# Nanobody design against a DUF167 domain-containing protein from Chloroflexota

Target sequence: MSEPRLHNGKKGAALTVRVVPGSEKDGIVAVLKDGTLKVGVQAQGEAVNNALLAFLAELFEVPVTKFEIVAGASGVDKLISVLDVDVQTVQEKVFARLQ

Starting nanobody, numbered sequentially along the chain: EVQLVESGGGLVQPGGSLRLSCAASGRTDNTGIMAWFRQAPGQEREFVAGIYLSLGILLYADSVRGRFTNSRDNSKNTLYLQMNSLRAEDTAVYYCAAILLNDEGEVRSLNDPKYWGQGTLVTVSS

Structure prediction before any mutation:
């Protein structure tokens, strides 16, 4: 998780995510020291990216259309941008979802 | 090994304020979470507030958000909890706790502290 940046004058956040496909349930698995979010999704294969973004959209309560996978679309380590959210709200929702 | 010592508890009237301190000593590497928990009589310990140390992220339970402010003085390795607008339901023993990274460098739960202080009693009563 990183500091908010303006994107064409809009408020947003950038997320470093390591996705774990084929997990028992969709959820936040862990937060790494550098702020990387380890996110499990039940989906596998080509469905992983859509499932990941759908989960994050639900978690942050932001439409999925506000998300973009900026890097790492074909791998498990991804950089994702989200608009219309601040970093503090993202951080609180992530840690609240940990179990 | 980390040692945690709380102070600042006491008796206060509803609507009043207290400030708790937690002095940490031993090996601390500015990672993981330093947190406050509380335990009311007959209840399980519950998370109150914490700081994700590497990023300075402040975390609060819903029941205290807006009333409690948690902070850290890195130079003194001390965690503070400023408690305002206290209510009878805030009566509890308050514990400082340290949640460490696991062997993979991760935090997986807020409810799994490795180290606990001995606690400081806060009583809110008229």
């Amino acid at each position: 998780m990183s500091e908010p940046r303006l994107h064409n004058g809009k408020k947003g956040a950038a997320l470093t995510v390591r996705v774990v496909p084929g997990s028992e349930k969709d959820g936040i698995v862990a937060v790494l020291k550098d702020g990387t979010l380890k996110v499990g999704v039940q989906a596998q294969g080509e469905a992983v990216n859509n499932a990941l973004l759908a989960f994050l959209a639900e978690l942050f309560e932001v439409p999925v259309t506000k998300f973009e996978i900026v890097a790492g679309a074909s791998g498990v380590d991804k950089l994702i941008s989200v608009l219309d959210v601040d970093v503090q709200t993202v951080q609180e929702k992530v840690f609240a979802r940990l179990q | 090994e980390v040692q945690l010592v709380e102070s600042g508890g006491g008796l206060v009237q509803p609507g009043g304020s207290l400030r708790l301190s937690c002095a940490a000593s031993g090996r601390t590497d500015n990672t993981g979470i330093m947190a406050w928990f509380r335990q009311a009589p007959g209840q399980e310990r519950e998370f109150v507030a914490g700081i994700y140390l590497s990023l300075g992220i402040l975390l609060y339970a819903d029941s205290v958000r807006g009333r409690f402010t948690n902070s850290r003085d890195n130079s003194k390795n001390t965690l503070y909890l400023q408690m305002n607008s206290l209510r009878a339901e805030d009566t509890a023993v308050y514990y400082c706790a340290a949640i460490l990274l696991n062997d993979e460098g991760e935090v997986r739960s807020l409810n799994d502290p490795k180290y606990w202080g001995q606690g400081t009693l806060v009583t809110v009563s008229s």

Every structure and binding outcome here is computed, not measured.

Round 1. The mutations are p.Tyr52Phe/p.Ile57Thr/p.Leu101Tyr/p.Ser109Pro. Binder Tyr52 rests against target Val31 and Phe95 and hydrogen-bonds to the Leu32 backbone, while binder Ile57, Leu101 and Ser109 meet target Gln91, Lys33 and, faintly, Gln99, respectively. The variant ranks far lower than the start, with no reliable pose to show which change matters. Mutations are kept only when they improve on the best design so far, so these are dropped.

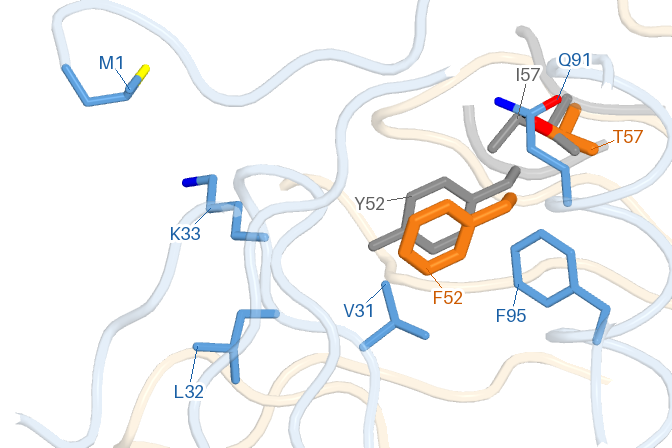
p.Tyr52Phe/p.Ile57Thr near target Val31, Leu32, Gln91 and Phe95, with old side chains gray, new ones orange and target residues blue. Dashes in these pictures mark polar contacts in a single prediction; the text follows the consensus of the predictions, so the two can differ.

Round 2. p.Gly105Asp/p.Val107Trp alters CDR3 residues that form backbone-to-backbone hydrogen bonds with target Lys33 and Val31, respectively. Predicted affinity falls sharply, and the pose becomes uncertain. Such bonds need the chains to lie close together, which larger side chains may prevent.

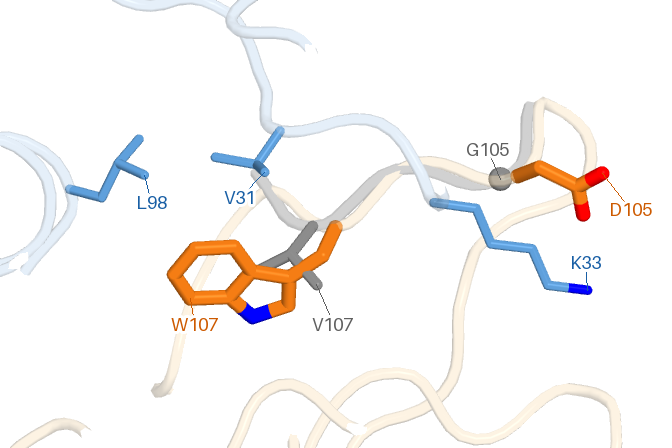
p.Gly105Asp/p.Val107Trp beside target Val31, Lys33 and Leu98.

Round 3. p.Thr31Ile replaces a CDR1 threonine that lies against target Lys33. The variant comes out ahead in the prediction and is kept. Binder Ile31 has no persistent target contact, but binder Tyr52 gains a hydrogen bond to the target's Lys33 backbone, and binder Ser54 now packs against that lysine. The benefit seems indirect, perhaps from a small shift in how the loops sit.

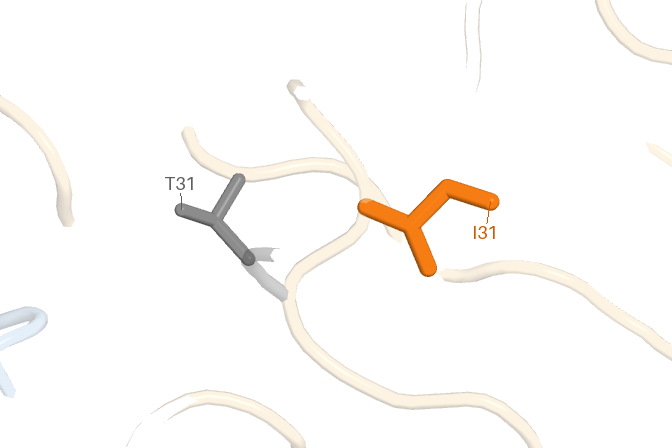
p.Thr31Ile, with the old binder overlaid on the new pose and no target residue near enough to draw.

Round 4. In p.Leu59Val/p.Val107Met/p.Arg108Ser/p.Leu110Asn, binder Leu59 starts against target Phe95, Val107 bonds to the target's Val31 backbone, Arg108 lies on target Ala30 near the like-charged Lys38, and Leu110 grazes target Phe95 and Gln99. The modelled interaction gets much weaker, leaving no dependable pose. Any relief of charge repulsion is apparently outweighed, though the cause cannot be singled out.

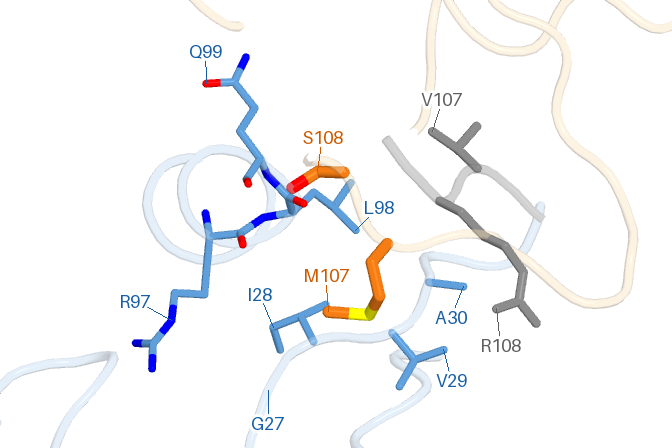
p.Val107Met/p.Arg108Ser overlaid on the earlier pose, near target Val29, Ala30 and Leu98.

Round 5. p.Ile57Trp/p.Leu59Val changes CDR2, where both old residues touch target Phe95 and Ile57 also touches target Gln91. The pair is predicted to boost binding and is carried forward. Val59 stays on Phe95, while Trp57 keeps the isoleucine's contacts and extends to target Met1, Val31, Gly35 and Leu37. Binder Tyr52 also gains packing against target Lys33, and binder Leu55 against target Asp34 and Gly35. The broad indole ring plausibly covers more nonpolar surface, although neither mutation is tested alone.

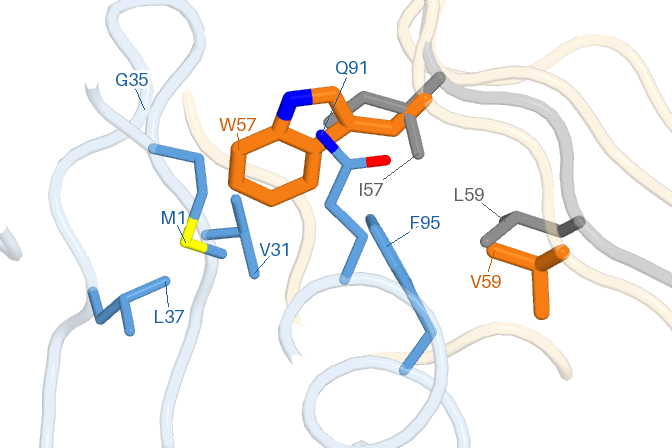
p.Ile57Trp/p.Leu59Val with target Met1, Val31, Gly35, Leu37, Gln91 and Phe95.

Round 6. p.Leu55Met/p.Leu110Phe exchanges the binder leucines that lie along the target's Lys33–Gly35 stretch and against its Phe95, respectively. The design ranks far lower and has no trustworthy pose. Both replacements are hydrophobic, so shape may be the problem.

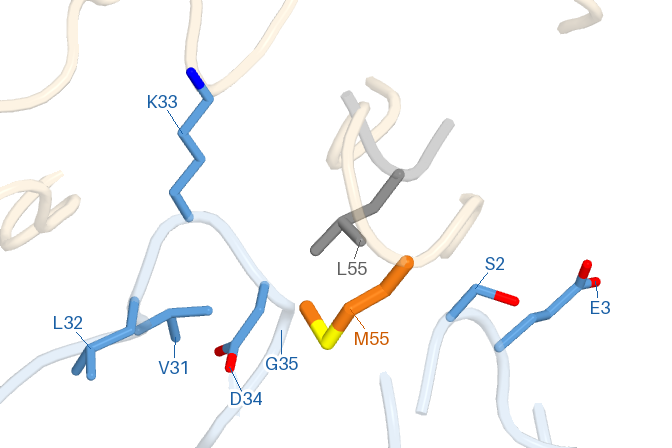
p.Leu55Met by the target's Val31–Gly35 segment.

Round 7. p.Trp57Val/p.Val59Pro replaces the binder tryptophan spanning the target patch around Val31, Leu37 and Phe95, plus the valine on Phe95. Predicted affinity drops steeply, and no clear pose emerges. Valine offers less surface, and proline, lacking a backbone NH, may distort the strand that carries both positions.

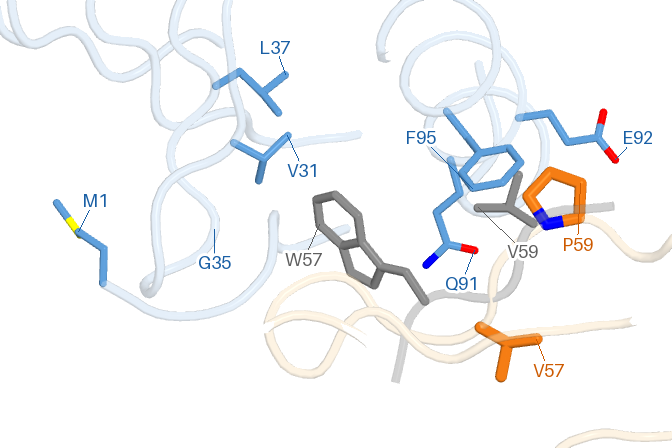
p.Trp57Val/p.Val59Pro facing target Val31, Leu37, Gln91 and Phe95.

Round 8. p.Tyr52Val/p.Trp57Phe acts on the binder aromatics that share target Val31 and Phe95; Tyr52 also packs against target Lys33 and hydrogen-bonds to the Val31–Lys33 backbone. This variant comes out far behind in the prediction, its placement unresolved. Losing the ring at position 52 could leave a gap, but the change at 57 may contribute.

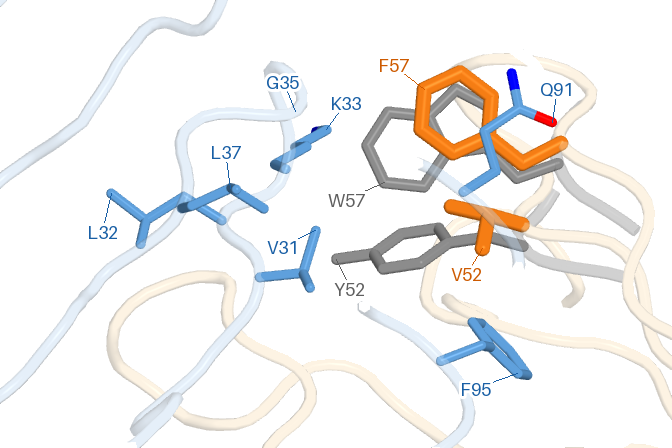
p.Tyr52Val/p.Trp57Phe near target Val31, Lys33 and Phe95.

Round 9. The mutations are p.Ile33Phe/p.Glu106Ile. Binder Ile33 touches target Phe95, and binder Glu106 lies across target Ala30 and Leu32 while forming a salt bridge with Lys38. They are predicted to diminish binding greatly, with no credible pose. Isoleucine cannot pair with the lysine's charge, and phenylalanine may crowd Phe95.

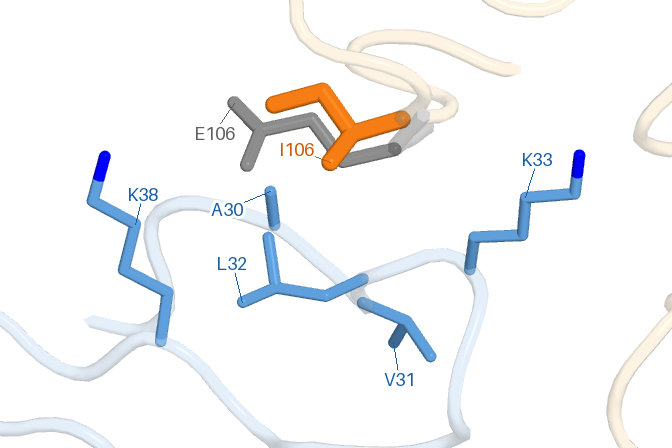
p.Glu106Ile beside target Ala30, Leu32 and Lys38.

Round 10. p.Tyr52Phe/p.Trp57Ile removes the binder hydroxyl near the target's Val31–Lys33 backbone and the indole covering target Val31, Leu37 and Phe95. The modelled interaction gets stronger, making this the best design so far. Phe52 still packs against target Val31, Lys33 and Phe95, without the hydrogen bonds. Ile57 reaches only target Gln91 and Phe95, and binder Leu55 loses its packing on target Asp34 and Gly35. These losses do not explain the gain, but they suggest that the ring at 52 matters more than its hydroxyl, and that p.Tyr52Phe was not solely responsible in round 1.

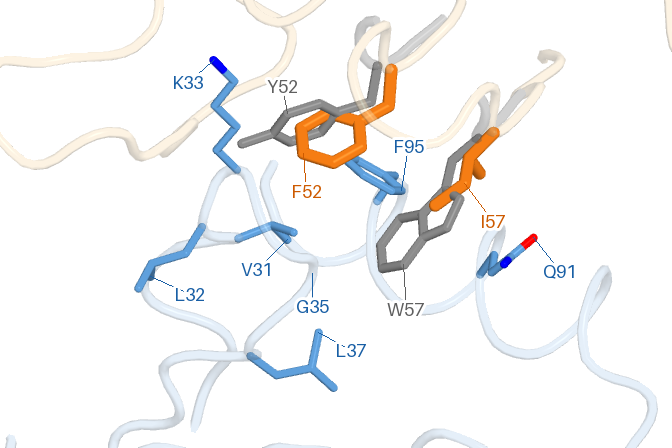
p.Tyr52Phe/p.Trp57Ile with target Val31, Lys33, Gln91 and Phe95.

Round 11. p.Glu106Asp/p.Leu110Thr shortens the binder's salt-bridge partner for target Lys38 and replaces a leucine on target Phe95. Predicted affinity falls a long way, and the pose is unreliable. Aspartate keeps the charge but may lack the reach, while threonine gives Phe95 less nonpolar surface.

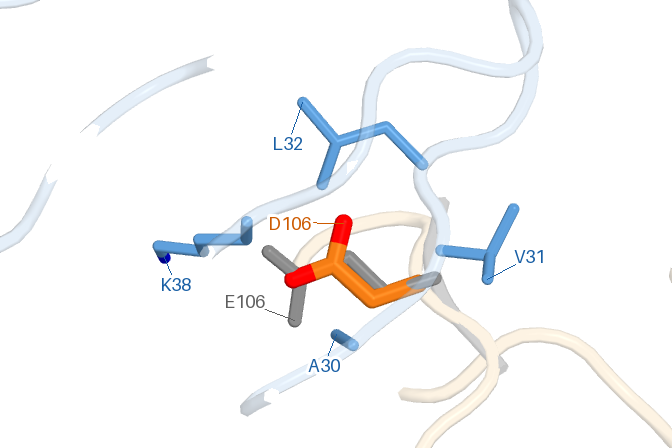
p.Glu106Asp near target Ala30, Leu32 and Lys38.

Round 12. p.Gly105Tyr/p.Glu106Asp changes the binder glycine bonded to the target's Lys33 backbone and the glutamate paired with target Lys38. The variant ranks far lower, without a settled pose. Glycine allows backbone angles that tyrosine disfavors, which may matter here, though the shorter acid is also a candidate.

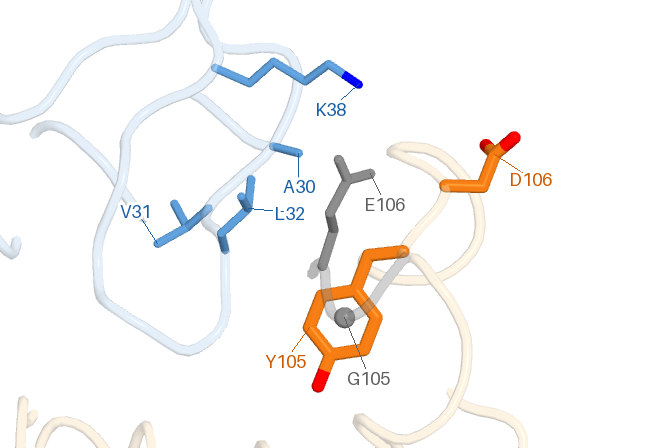
p.Gly105Tyr/p.Glu106Asp overlaid on the earlier pose, by target Ala30, Leu32 and Lys38.

Round 13. In p.Ile33Leu/p.Val59Ala/p.Gly105Arg/p.Asn111Ile, binder Ile33 and Val59 start on target Phe95, Gly105 bonds to the target's Lys33 backbone, and Asn111 brushes target Gln99. The modelled interaction weakens greatly, and the binder cannot be placed with confidence. Another loss of Gly105 is a plausible cause, as is thinner packing around Phe95.

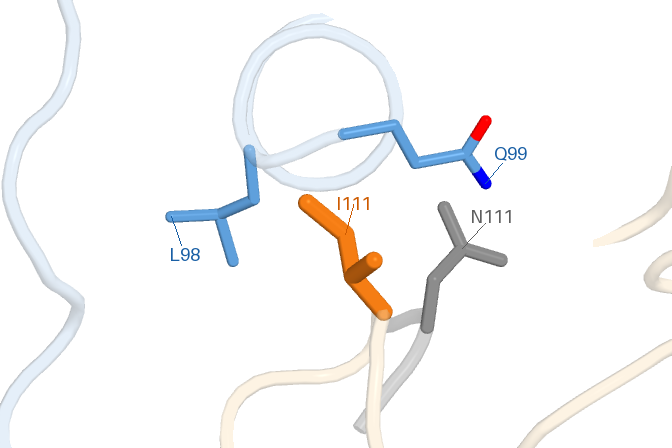
p.Asn111Ile overlaid on the earlier pose, near target Leu98 and Gln99.

Round 14. p.Val107Ile/p.Arg108His/p.Ser109Thr/p.Asn111Ile reworks CDR3. Val107 bonds to the target's Val31 backbone, Arg108 lies on target Ala30 near Lys38, and Ser109 and Asn111 skim target Leu98 and Gln99, respectively. The design lands far behind in the prediction, with no firm pose. Several of these swaps are mild, and the contacts do not account for so large a loss.

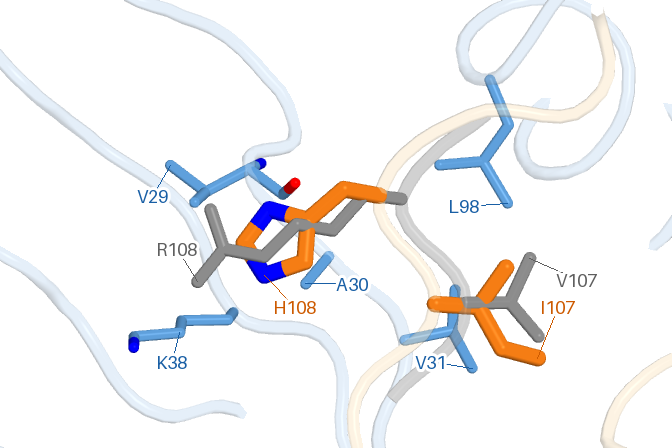
p.Val107Ile/p.Arg108His beside target Ala30, Val31, Lys38 and Leu98.

Round 15. p.Ile33Lys alone replaces the CDR1 isoleucine touching target Phe95. It is predicted to diminish binding severely, and no convincing pose remains. A long, charged side chain probably suits this nonpolar spot poorly, since burying it means stripping away its water.

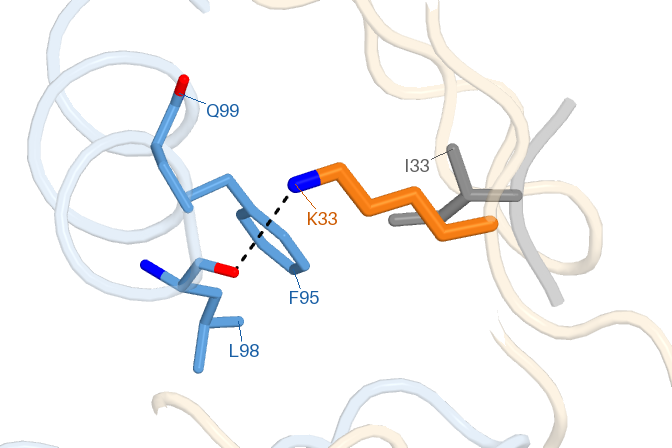
p.Ile33Lys near target Phe95, Leu98 and Gln99.

Round 16. The mutations are p.Ile31Thr/p.Ile33Val/p.Val59Leu/p.Leu101Phe. Binder Ile31 has no lasting target contact, Ile33 and Val59 touch target Phe95, and Leu101 touches target Lys33. Predicted affinity rises, and the set is kept, restoring the original Thr31 and Leu59. Binder Thr31 and Val33 make no consistent target contact, Leu59 stays on Phe95, and Phe101 packs against the lysine. A flat ring may suit the lysine's hydrocarbon stem, but no single mutation can be credited.

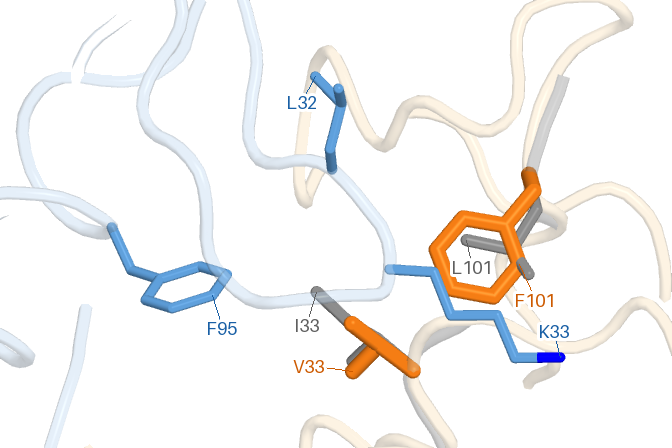
p.Ile33Val/p.Leu101Phe with target Leu32, Lys33 and Phe95.

Round 17. p.Glu104Tyr/p.Gly105Leu replaces a binder glutamate that at this stage has no stable target contact, and the glycine bonded to the target's Lys33 backbone. The variant ranks far lower, with its pose in doubt. This again fits a need for glycine at 105, although that position never changes alone.

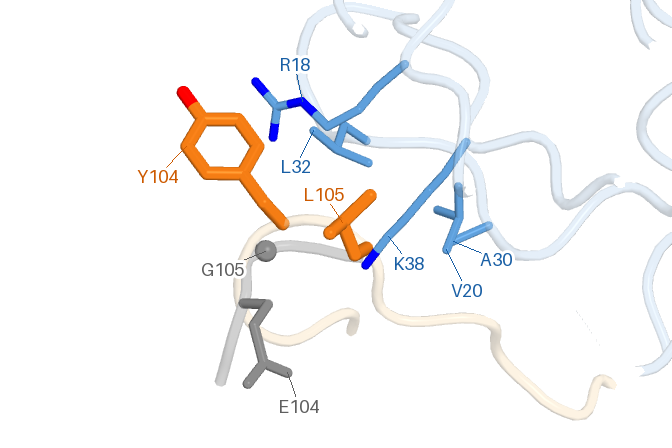
p.Glu104Tyr/p.Gly105Leu overlaid on the earlier pose, near target Arg18, Leu32 and Lys38.

Round 18. In p.Leu55Tyr/p.Glu106Tyr/p.Ser109Tyr/p.Leu110Glu, binder Leu55 grazes target Lys33–Gly35, Glu106 pairs with target Lys38, Ser109 hydrogen-bonds to the target's Gln99 backbone, and Leu110 rests on target Phe95. The modelled interaction gets far weaker and yields no secure pose. Removing the salt-bridge partner, adding bulk or putting a charge beside Phe95 could each be responsible.

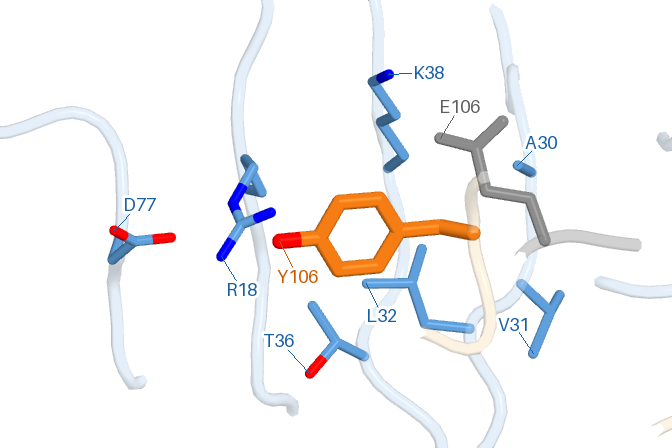
p.Glu106Tyr overlaid on the earlier pose, by target Ala30, Leu32 and Lys38.

Round 19. p.Val107Glu alone changes the binder valine whose backbone bonds to that of target Val31. Predicted affinity falls heavily, and the pose is again uncertain. Glutamate could form the same backbone bond, so its side chain is the likely trouble, bringing a charge near the target's nonpolar Val31 and Leu98.

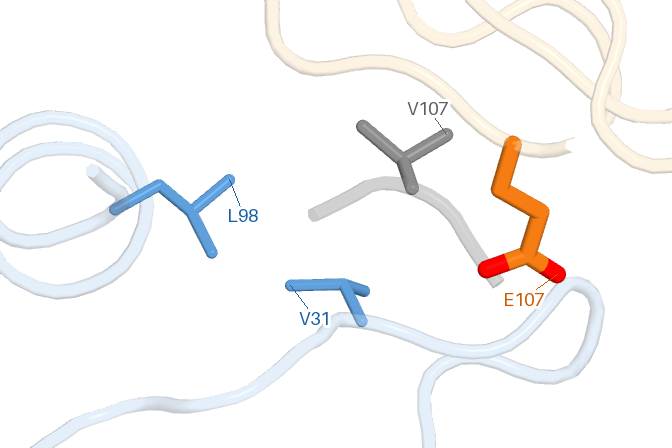
p.Val107Glu overlaid on the earlier pose, beside target Val31 and Leu98.

The best design overall comes from round 16. It ranks far higher than the start, has a confidently predicted interface, and differs from the start by p.Ile33Val/p.Tyr52Phe/p.Leu101Phe.

Final sequence: EVQLVESGGGLVQPGGSLRLSCAASGRTDNTGVMAWFRQAPGQEREFVAGIFLSLGILLYADSVRGRFTNSRDNSKNTLYLQMNSLRAEDTAVYYCAAILFNDEGEVRSLNDPKYWGQGTLVTVSS

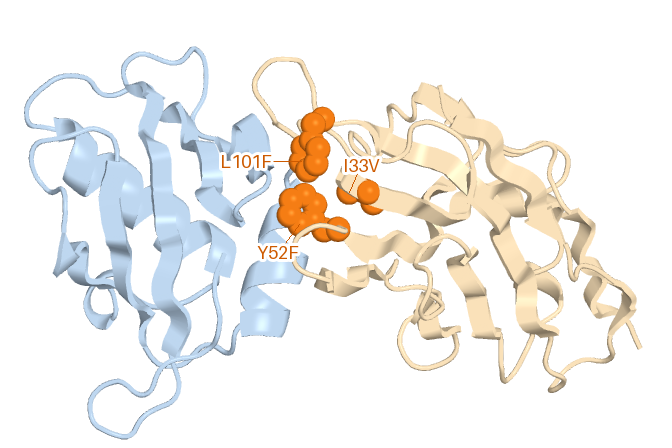
The final complex, with the target pale blue, the binder pale orange and side chains that differ from the start as orange spheres.

The predictions favor a binder that covers the target's helical Phe95 with nonpolar side chains and follows its Ala30–Lys33 segment closely. Binder Phe52, Ile57, Leu59 and Leu110 surround Phe95. Position 52 appears to need a ring but no hydroxyl, while higher-ranking designs carry isoleucine or tryptophan at 57 and leucine or valine at 59. Binder Phe52, Ser54 and Phe101 enclose target Lys33.

In CDR3, the predictions favor keeping Gly105 and Val107 for their backbone bonds to target Lys33 and Val31, with Glu106 long enough to reach target Lys38. Binder Ser109 adds a hydrogen bond to the target's Gln99 backbone, and framework Arg65 a salt bridge to target Glu92.

The clearest things to avoid are lysine at binder position 33 and glutamate at 107, each of which sharply lowers predicted affinity on its own. Every variant that changes binder Gly105, Glu106 or Leu110 also ranks far lower, though always with other mutations present.